# Mutating a minibinder against a RelE family toxin

A tryptophan sits on a β-strand at the binding site of this target, a bacterial RelE family toxin, with hydrophobic side chains and a polar loop nearby. The binder is a helical protein of 71 residues. All structures and binding effects here come from a computer model, not from measurement.

Target: MRIIALSTLKTFWEENPEYMDAKEPTLAWYRHALAADWCAPADVKQDFRNASILKDGRAVFNIAGNKYRLVVWTNDAYRVMYIRFIGTHAQYDKIDVQTI

Starting design: SEFKKVYKELLKKFPKDEREMVEAAVDENGNIDKKLIIALLEMYVRNAPKSKKELKKVIKKYIKKLKKLMQ

Folding the sequences together gives this model.
Amino acid sequence: MRIIALSTLKTFWEENPEYMDAKEPTLAWYRHALAADWCAPADVKQDFRNASILKDGRAVFNIAGNKYRLVVWTNDAYRVMYIRFIGTHAQYDKIDVQTI
Amino acid sequence: SEFKKVYKELLKKFPKDEREMVEAAVDENGNIDKKLIIALLEMYVRNAPKSKKELKKVIKKYIKKLKKLMQ
Repeated sequence: MRIIALSTLKTFWEENPEYMDAKEPTLAWYRHALAADWCAPADVKQDFRNASILKDGRAVFNIAGNKYRLVVWTNDAYRVMYIRFIGTHAQYDKIDVQTI
Repeated sequence: SEFKKVYKELLKKFPKDEREMVEAAVDENGNIDKKLIIALLEMYVRNAPKSKKELKKVIKKYIKKLKKLMQ
């Protein structure tokens, strides 16, 4: 998949050292997603069984167990993802994931 | 080219923190993946929140213009 962008993910822990334990699990996710050829939501669920598939090409991934959430927009036809949100579980509970 | 000129105009319409998505269609040599930029713009229009309503209207106009330049 083409992922936009690694800098969005890096900013999360580089600007707040409190989230440094997100670094390794998020980079592991990123490397897997780069190598993946996800053509449909089922392909995502096969690789990440705990991922949530939402409307309009949105998906939510769990990072470091339940500690962090990663929200993306996808265009499966062009194998592209746009990173919309990365945050703690508490931060995720405060957003409207259907509208970001 | 006219396509590249129109693309650069559109890029300035985006907030700086959202330009990275649109810039992803340009390679290291400055070449634009024309099909990819259209796909990225359509993804933005589909998914962006209601607070971006005016930007979405602008983007829709640019999608039409860019598609005509691809013909």

## Round 1: Asn47→Gln

Is Asn47→Gln likely to reinforce the interaction? No, it is predicted to undermine it.

Asn47, on binder helix 3, hydrogen-bonds to the target's Asp56 backbone, rests against its Trp73, and bonds through its own backbone to the target's Arg58. With glutamine, no reliable complex emerges. The longer side chain may fit poorly in this particular pose, and the starting design stays.

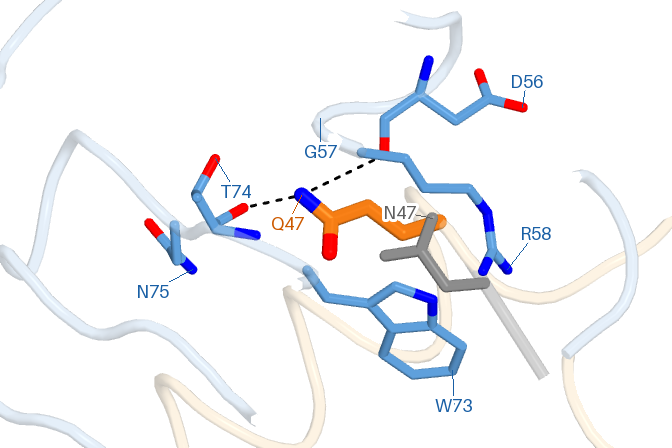
Asn47→Gln, with the old side chain gray, the new one orange, and target residues including Asp56, Arg58 and Trp73 blue. Throughout, dashed lines are the polar contacts of just the one model drawn; a bond that most other predictions lack is treated as absent in the text.

## Round 2: Met21→Phe

Does the Met21→Phe variant bind better or worse than the best design so far? Better, by prediction.

On helix 2, Met21 contacts the target's Tyr82. Phenylalanine also reaches the target's Ile4, suggesting that a broad ring bridges these strand residues well. Binder Glu18 gains a hydrogen bond to Tyr82, while binder Tyr44 and Pro49 meet target Tyr82 and Thr99, respectively. Phe21 is kept.

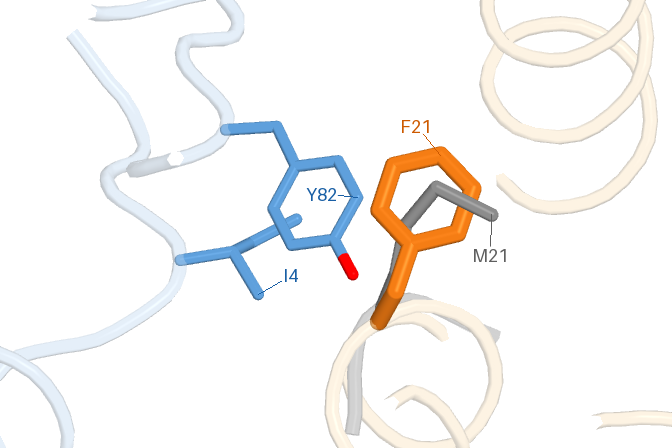
Met21→Phe beside the target's Ile4 and Tyr82.

## Round 3: Lys8→Glu/Lys35→Met

Is Lys8→Glu/Lys35→Met likely to strengthen binding? Yes, the predicted gain is large.

Position 8, on helix 1, has no lasting target contact before or after. On helix 3, Met35 lies against the target's Tyr78, a plausible hydrophobic partner that lysine does not engage.

The pose shifts: binder Phe21 reaches target Trp73, binder Leu36 meets target Val80, and binder Asp33 forms a salt bridge with target Arg2. The binder's Glu18 loses its bonds to target Tyr82 and Arg84, as does its Glu20 to target Ser7. Both mutations carry forward, with neither credited alone.

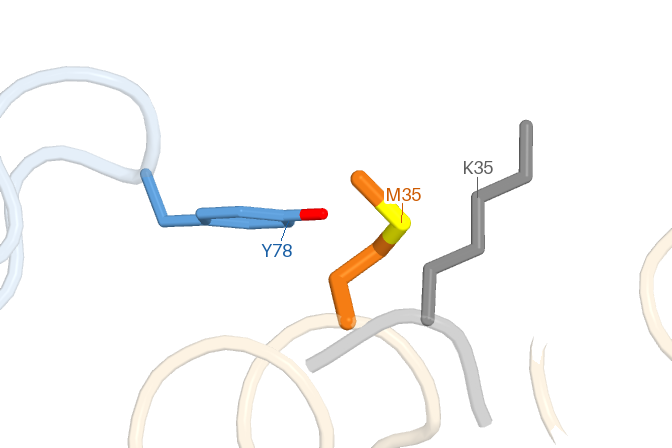
Lys35→Met beside the target's Tyr78.

## Round 4: Ala39→Lys/Leu40→Phe/Lys67→Arg

What is the verdict on Ala39→Lys/Leu40→Phe/Lys67→Arg: tighter, looser or the same? Far looser, in the model.

Ala39, on helix 3, nestles among the target's Asn75, Tyr78 and Val80, with a backbone hydrogen bond to Asn75. Neighboring Leu40 grazes target Val80 and Tyr82, and Lys67 on helix 4 brushes Tyr78. The variant cannot be placed reliably and is dropped. Crowding along helix 3 is one possible cause.

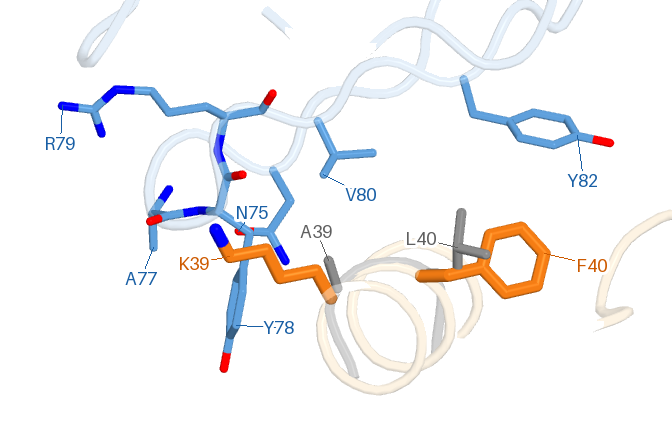
Ala39→Lys/Leu40→Phe overlaid on the earlier pose, near target Asn75, Tyr78, Val80 and Tyr82.

## Round 5: Asn47→Glu/Lys67→Thr

Might Asn47→Glu/Lys67→Thr make a weaker binder or a stronger one? A much weaker one, the model predicts.

Glutamate cannot donate the hydrogen bond that Asn47 gives the target's Asp56 backbone, and it would bring negative charge near that aspartate. This may be why no convincing pose appears, although the change at binder Lys67, at the edge of target Tyr78, could contribute. Neither mutation is kept.

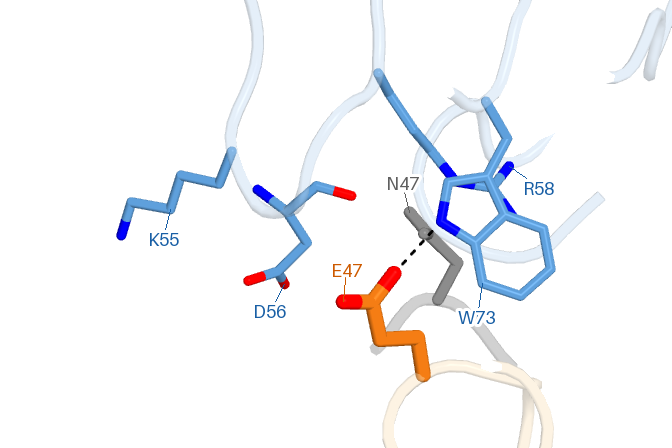
Asn47→Glu near the target's Lys55, Asp56, Arg58 and Trp73.

## Round 6: Met43→Phe/Asn47→Trp

Is the interaction likely to be reinforced by Met43→Phe/Asn47→Trp? No, it is expected to be badly undermined.

Met43, on helix 3, fits against the target's Trp73, Thr74, Asn75 and Val80, while binder Asn47 bonds to target Asp56 and Arg58. Two rigid aromatics may be too bulky here, and the amide is lost as well. The variant has no dependable pose and is set aside.

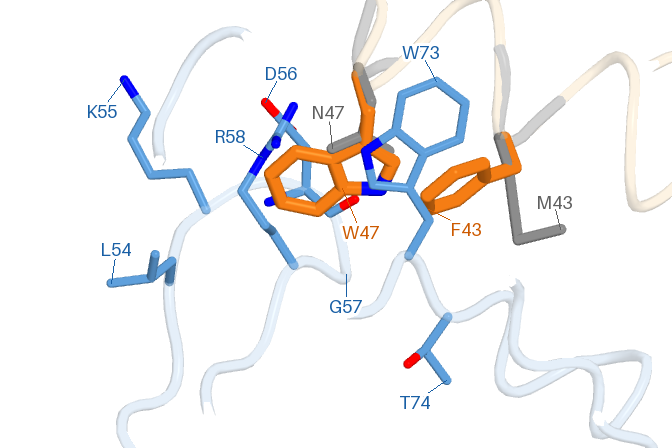
Met43→Phe/Asn47→Trp overlaid on the earlier pose, near target Asp56, Arg58, Trp73 and Thr74.

## Round 7: Glu20→Val/Ile37→Leu/Asn47→Gln

Would Glu20→Val/Ile37→Leu/Asn47→Gln bind better or worse than the best design so far? Better; predicted binding improves.

On helix 2, Val20 finds a hydrophobic partner in the target's Ile4, where glutamate has no stable contact. Position 37, on helix 3, remains off the interface. Gln47 preserves the links to target Asp56 and Trp73 and the backbone bond to Arg58. It gives up the other Arg58 contacts but adds hydrogen bonds to the target's Thr74 backbone and Asn75.

The pose shifts again. Binder Glu18 regains target Tyr82 and Arg84, and binder Phe21 trades Trp73 for Ile4, while binder Asp33 and Met35 release target Arg2 and Tyr78.

All three mutations are kept. Since glutamine alone hurts in round 1, its value seems to depend on the surrounding sequence and pose, and its share of this gain is unknown.

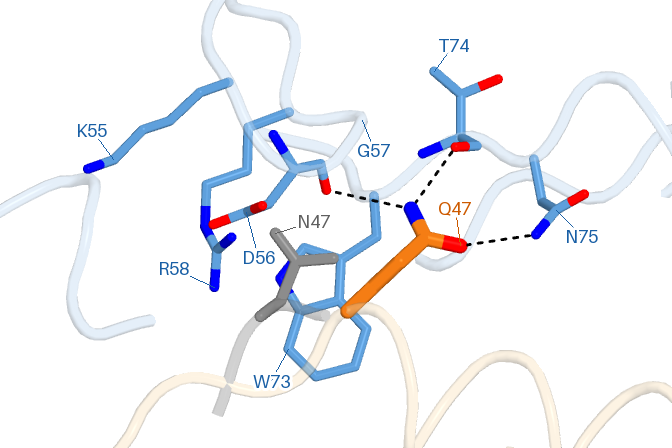
Asn47→Gln among the target's Asp56, Arg58, Trp73, Thr74 and Asn75.

## Round 8: Gln47→Ser/Lys52→Glu

Is Gln47→Ser/Lys52→Glu likely to strengthen binding? No, it is predicted to weaken it greatly.

Serine is probably too short to span the target's Asp56, Thr74 and Asn75 as Gln47 does. Lys52, in a binder loop, has no persistent contact, though reversing its charge could matter. The model finds no trustworthy placement, and both mutations are discarded.

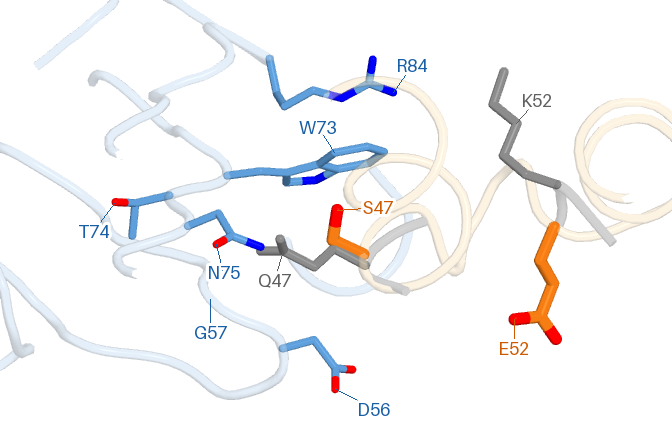
Gln47→Ser/Lys52→Glu overlaid on the earlier pose, with target Asp56, Trp73, Thr74, Asn75 and Arg84.

## Round 9: Tyr44→Phe

Tighter, looser or the same with Tyr44→Phe? Much looser, as computed.

Tyr44, on helix 3, touches the target's Trp73 and Tyr82, whereas phenylalanine retains only Trp73. The hydroxyl is the sole difference, so it may supply the reach to Tyr82, though the contacts do not fully explain so large a drop. Tyrosine stays.

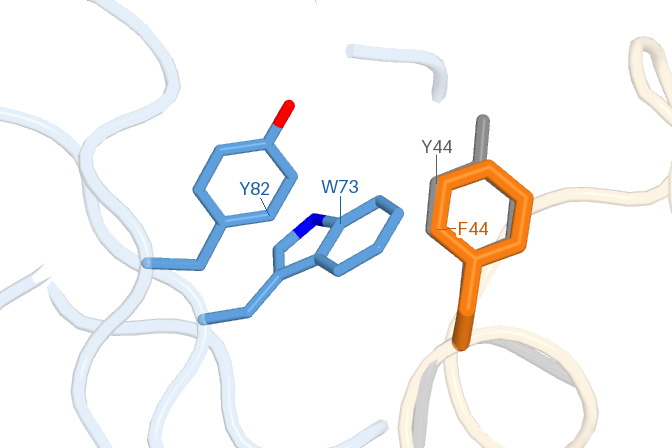
Tyr44→Phe beside the target's Trp73 and Tyr82.

## Round 10: Val20→Ser/Phe21→Val

Might Val20→Ser/Phe21→Val leave the binder weaker or stronger? Far weaker, by prediction.

Both original residues cover the target's Ile4, and Phe21 also covers its Tyr82. A small polar serine and a short valine would probably leave that patch exposed. No well-defined complex results, and the pair is rejected.

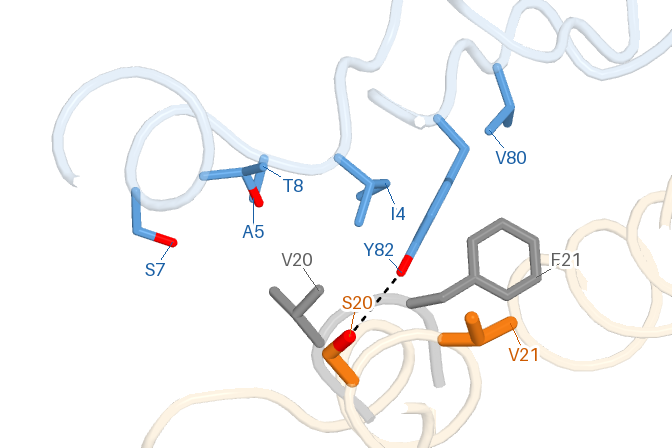
Val20→Ser/Phe21→Val near the target's Ile4, Val80 and Tyr82.

## Round 11: Tyr44→Phe/Gln47→Met

Is Tyr44→Phe/Gln47→Met likely to reinforce the interaction? No, the modelled interaction is severely undermined.

Phe44 again misses the target's Tyr82. Met47 lies against target Gly57, Trp73 and Thr74 and keeps the backbone bond to Arg58, but glutamine's side-chain hydrogen bonds vanish. Binder Glu42 and Met43 also lose target Tyr78. Tyr44→Phe is very costly alone, so methionine's own effect is unclear. Neither is kept.

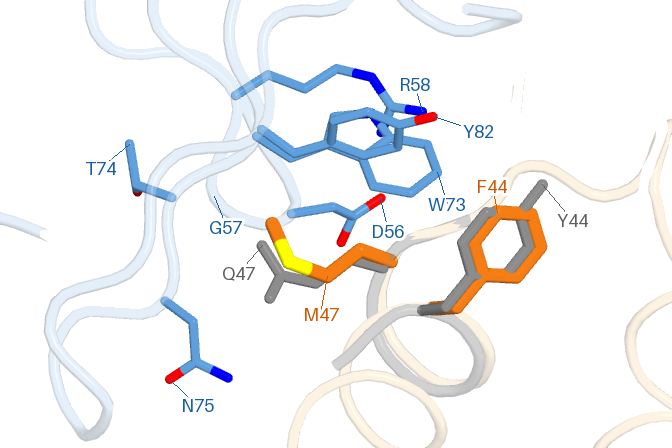
Tyr44→Phe/Gln47→Met near the target's Gly57, Arg58, Trp73, Thr74 and Tyr82.

## Round 12: Leu36→Asp/Leu40→Tyr

Does Leu36→Asp/Leu40→Tyr bind better or worse than the best design so far? Worse; predicted binding drops sharply.

On helix 3, Leu36 leans on the target's Arg2, and Leu40 on the target's Ile4 and Val80. Aspartate could in principle pair with arginine, but no credible pose appears. Lost nonpolar contact, an oversized tyrosine or both may be responsible. The leucines remain.

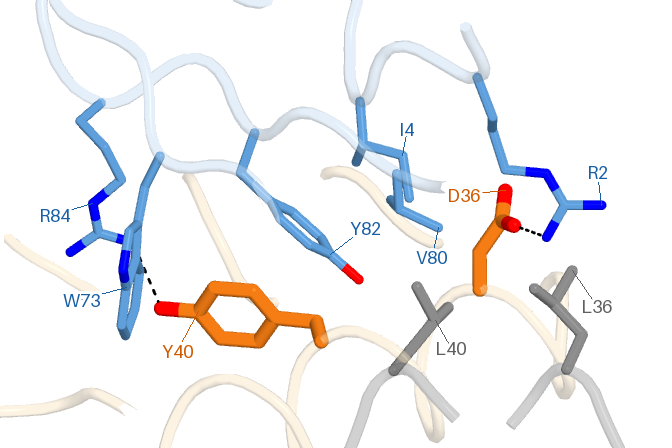
Leu36→Asp/Leu40→Tyr near the target's Arg2, Ile4 and Val80.

## Round 13: Leu40→Val

Is Leu40→Val likely to strengthen binding? No, a large loss is expected.

Valine is shorter and less suited to a helix, so it may fail to reach the target's Ile4 and Val80 as leucine does. The binder's placement becomes uncertain, suggesting that hydrophobicity alone is not enough here. Leu40 stays.

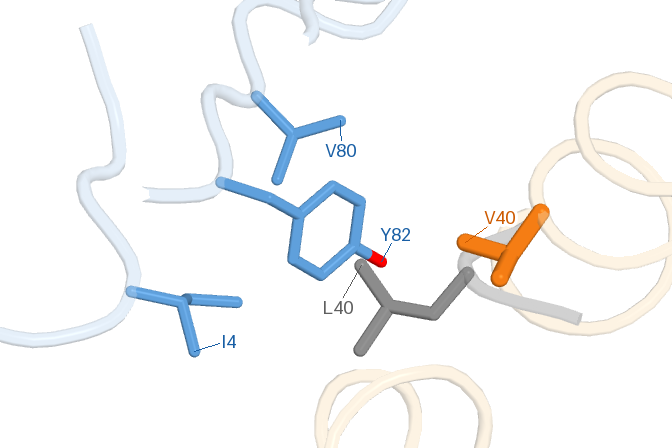
Leu40→Val beside the target's Ile4, Val80 and Tyr82.

## Round 14: Met43→His/Lys52→Asp

Is binding tighter, looser or the same with Met43→His/Lys52→Asp? Far looser, the model indicates.

Met43 now contacts the target's Trp73, Thr74, Asn75, Tyr78 and Val80. Histidine, more polar and less flexible, probably fills that space poorly, though the charge reversal at the binder's noncontacting Lys52 is not tested separately. The variant lacks a reliable pose and is dropped.

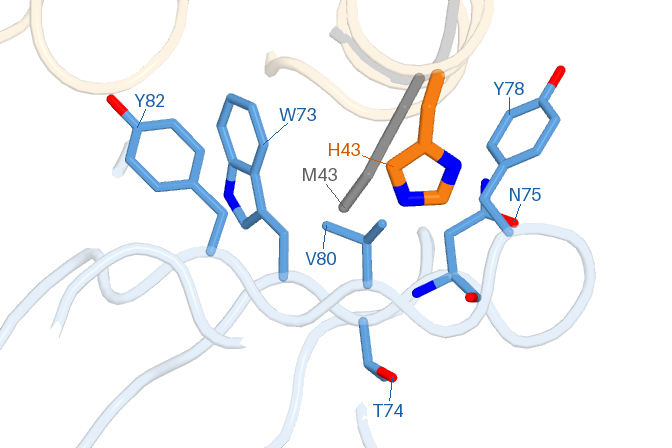
Met43→His overlaid on the earlier pose, near target Trp73, Asn75, Tyr78 and Val80.

## Round 15: Val20→Met/Phe21→Met

Could Val20→Met/Phe21→Met make this a weaker or a stronger binder? A much weaker one, as modelled.

Met20 still touches the target's Ile4, but Met21 keeps only its Tyr82. Binder Glu18 and Glu42 lose hydrogen bonds to target Tyr82 and Tyr78, and binder Leu40 leaves target Val80. New contacts from binder Ala39 to target Asn75, and from binder Gln47 to target Asp56 and Gly57, apparently do not compensate. This fits the preference for phenylalanine in round 2, although Met20 may contribute. Neither is kept.

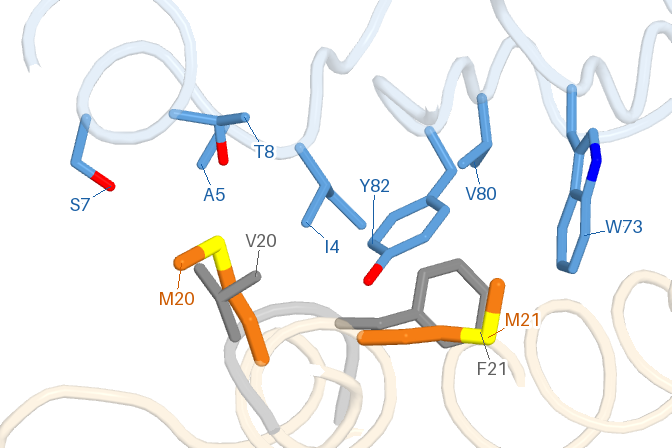
Val20→Met/Phe21→Met near the target's Ile4, Val80 and Tyr82.

## Round 16: Leu36→Met

Is the interaction likely to be reinforced by Leu36→Met? No, it is predicted to stay about as it is.

Methionine rests against the target's Arg2 as leucine does, presumably offering a similar nonpolar surface. Leu36 is retained.

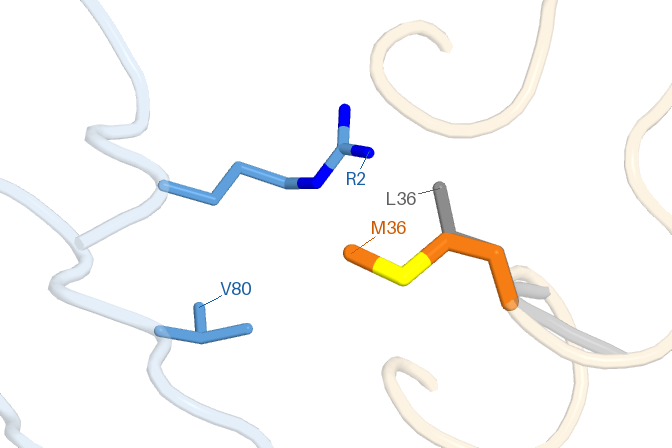
Leu36→Met beside the target's Arg2 and Val80.

## The resulting design

The best design overall is: SEFKKVYEELLKKFPKDERVFVEAAVDENGNIDKMLLIALLEMYVRQAPKSKKELKKVIKKYIKKLKKLMQ

It carries Lys8→Glu/Glu20→Val/Met21→Phe/Lys35→Met/Ile37→Leu/Asn47→Gln. Its interface is confidently modelled, and its predicted binding is far better than that of the starting design.

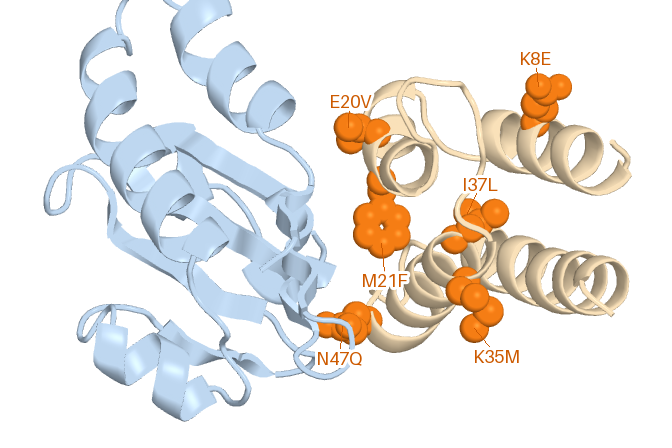
The whole final complex, with the target pale blue, the binder pale orange, and side chains that differ from the start as orange spheres.

## What this target wants from a binder

The predictions favor closely fitted hydrophobic side chains over the target's strands. Binder Phe21 bridges target Ile4 and Tyr82, with binder Val20 and Ala24 also covering Ile4. Helix 3 supplies Leu40 against target Ile4 and Val80, a flexible Met43 between target Trp73 and Tyr78, and Tyr44, hydroxyl included, against Trp73 and Tyr82. Leucine and methionine serve about equally at binder position 36.

Around this core, the predictions favor a neutral amide at binder position 47, which in the final pose is glutamine bonding to target Asp56, Thr74 and Asn75. Binder Glu18 pairs with target Tyr82 and Arg84, and binder Glu42 with target Tyr78, though neither glutamate is tested directly.

The clearest things to avoid are shortening Leu40 and removing the Tyr44 hydroxyl. Combined mutations also caution against losing the ring at binder position 21, adding bulk at 39 and 40, placing rings at 43, and giving up the amide at 47.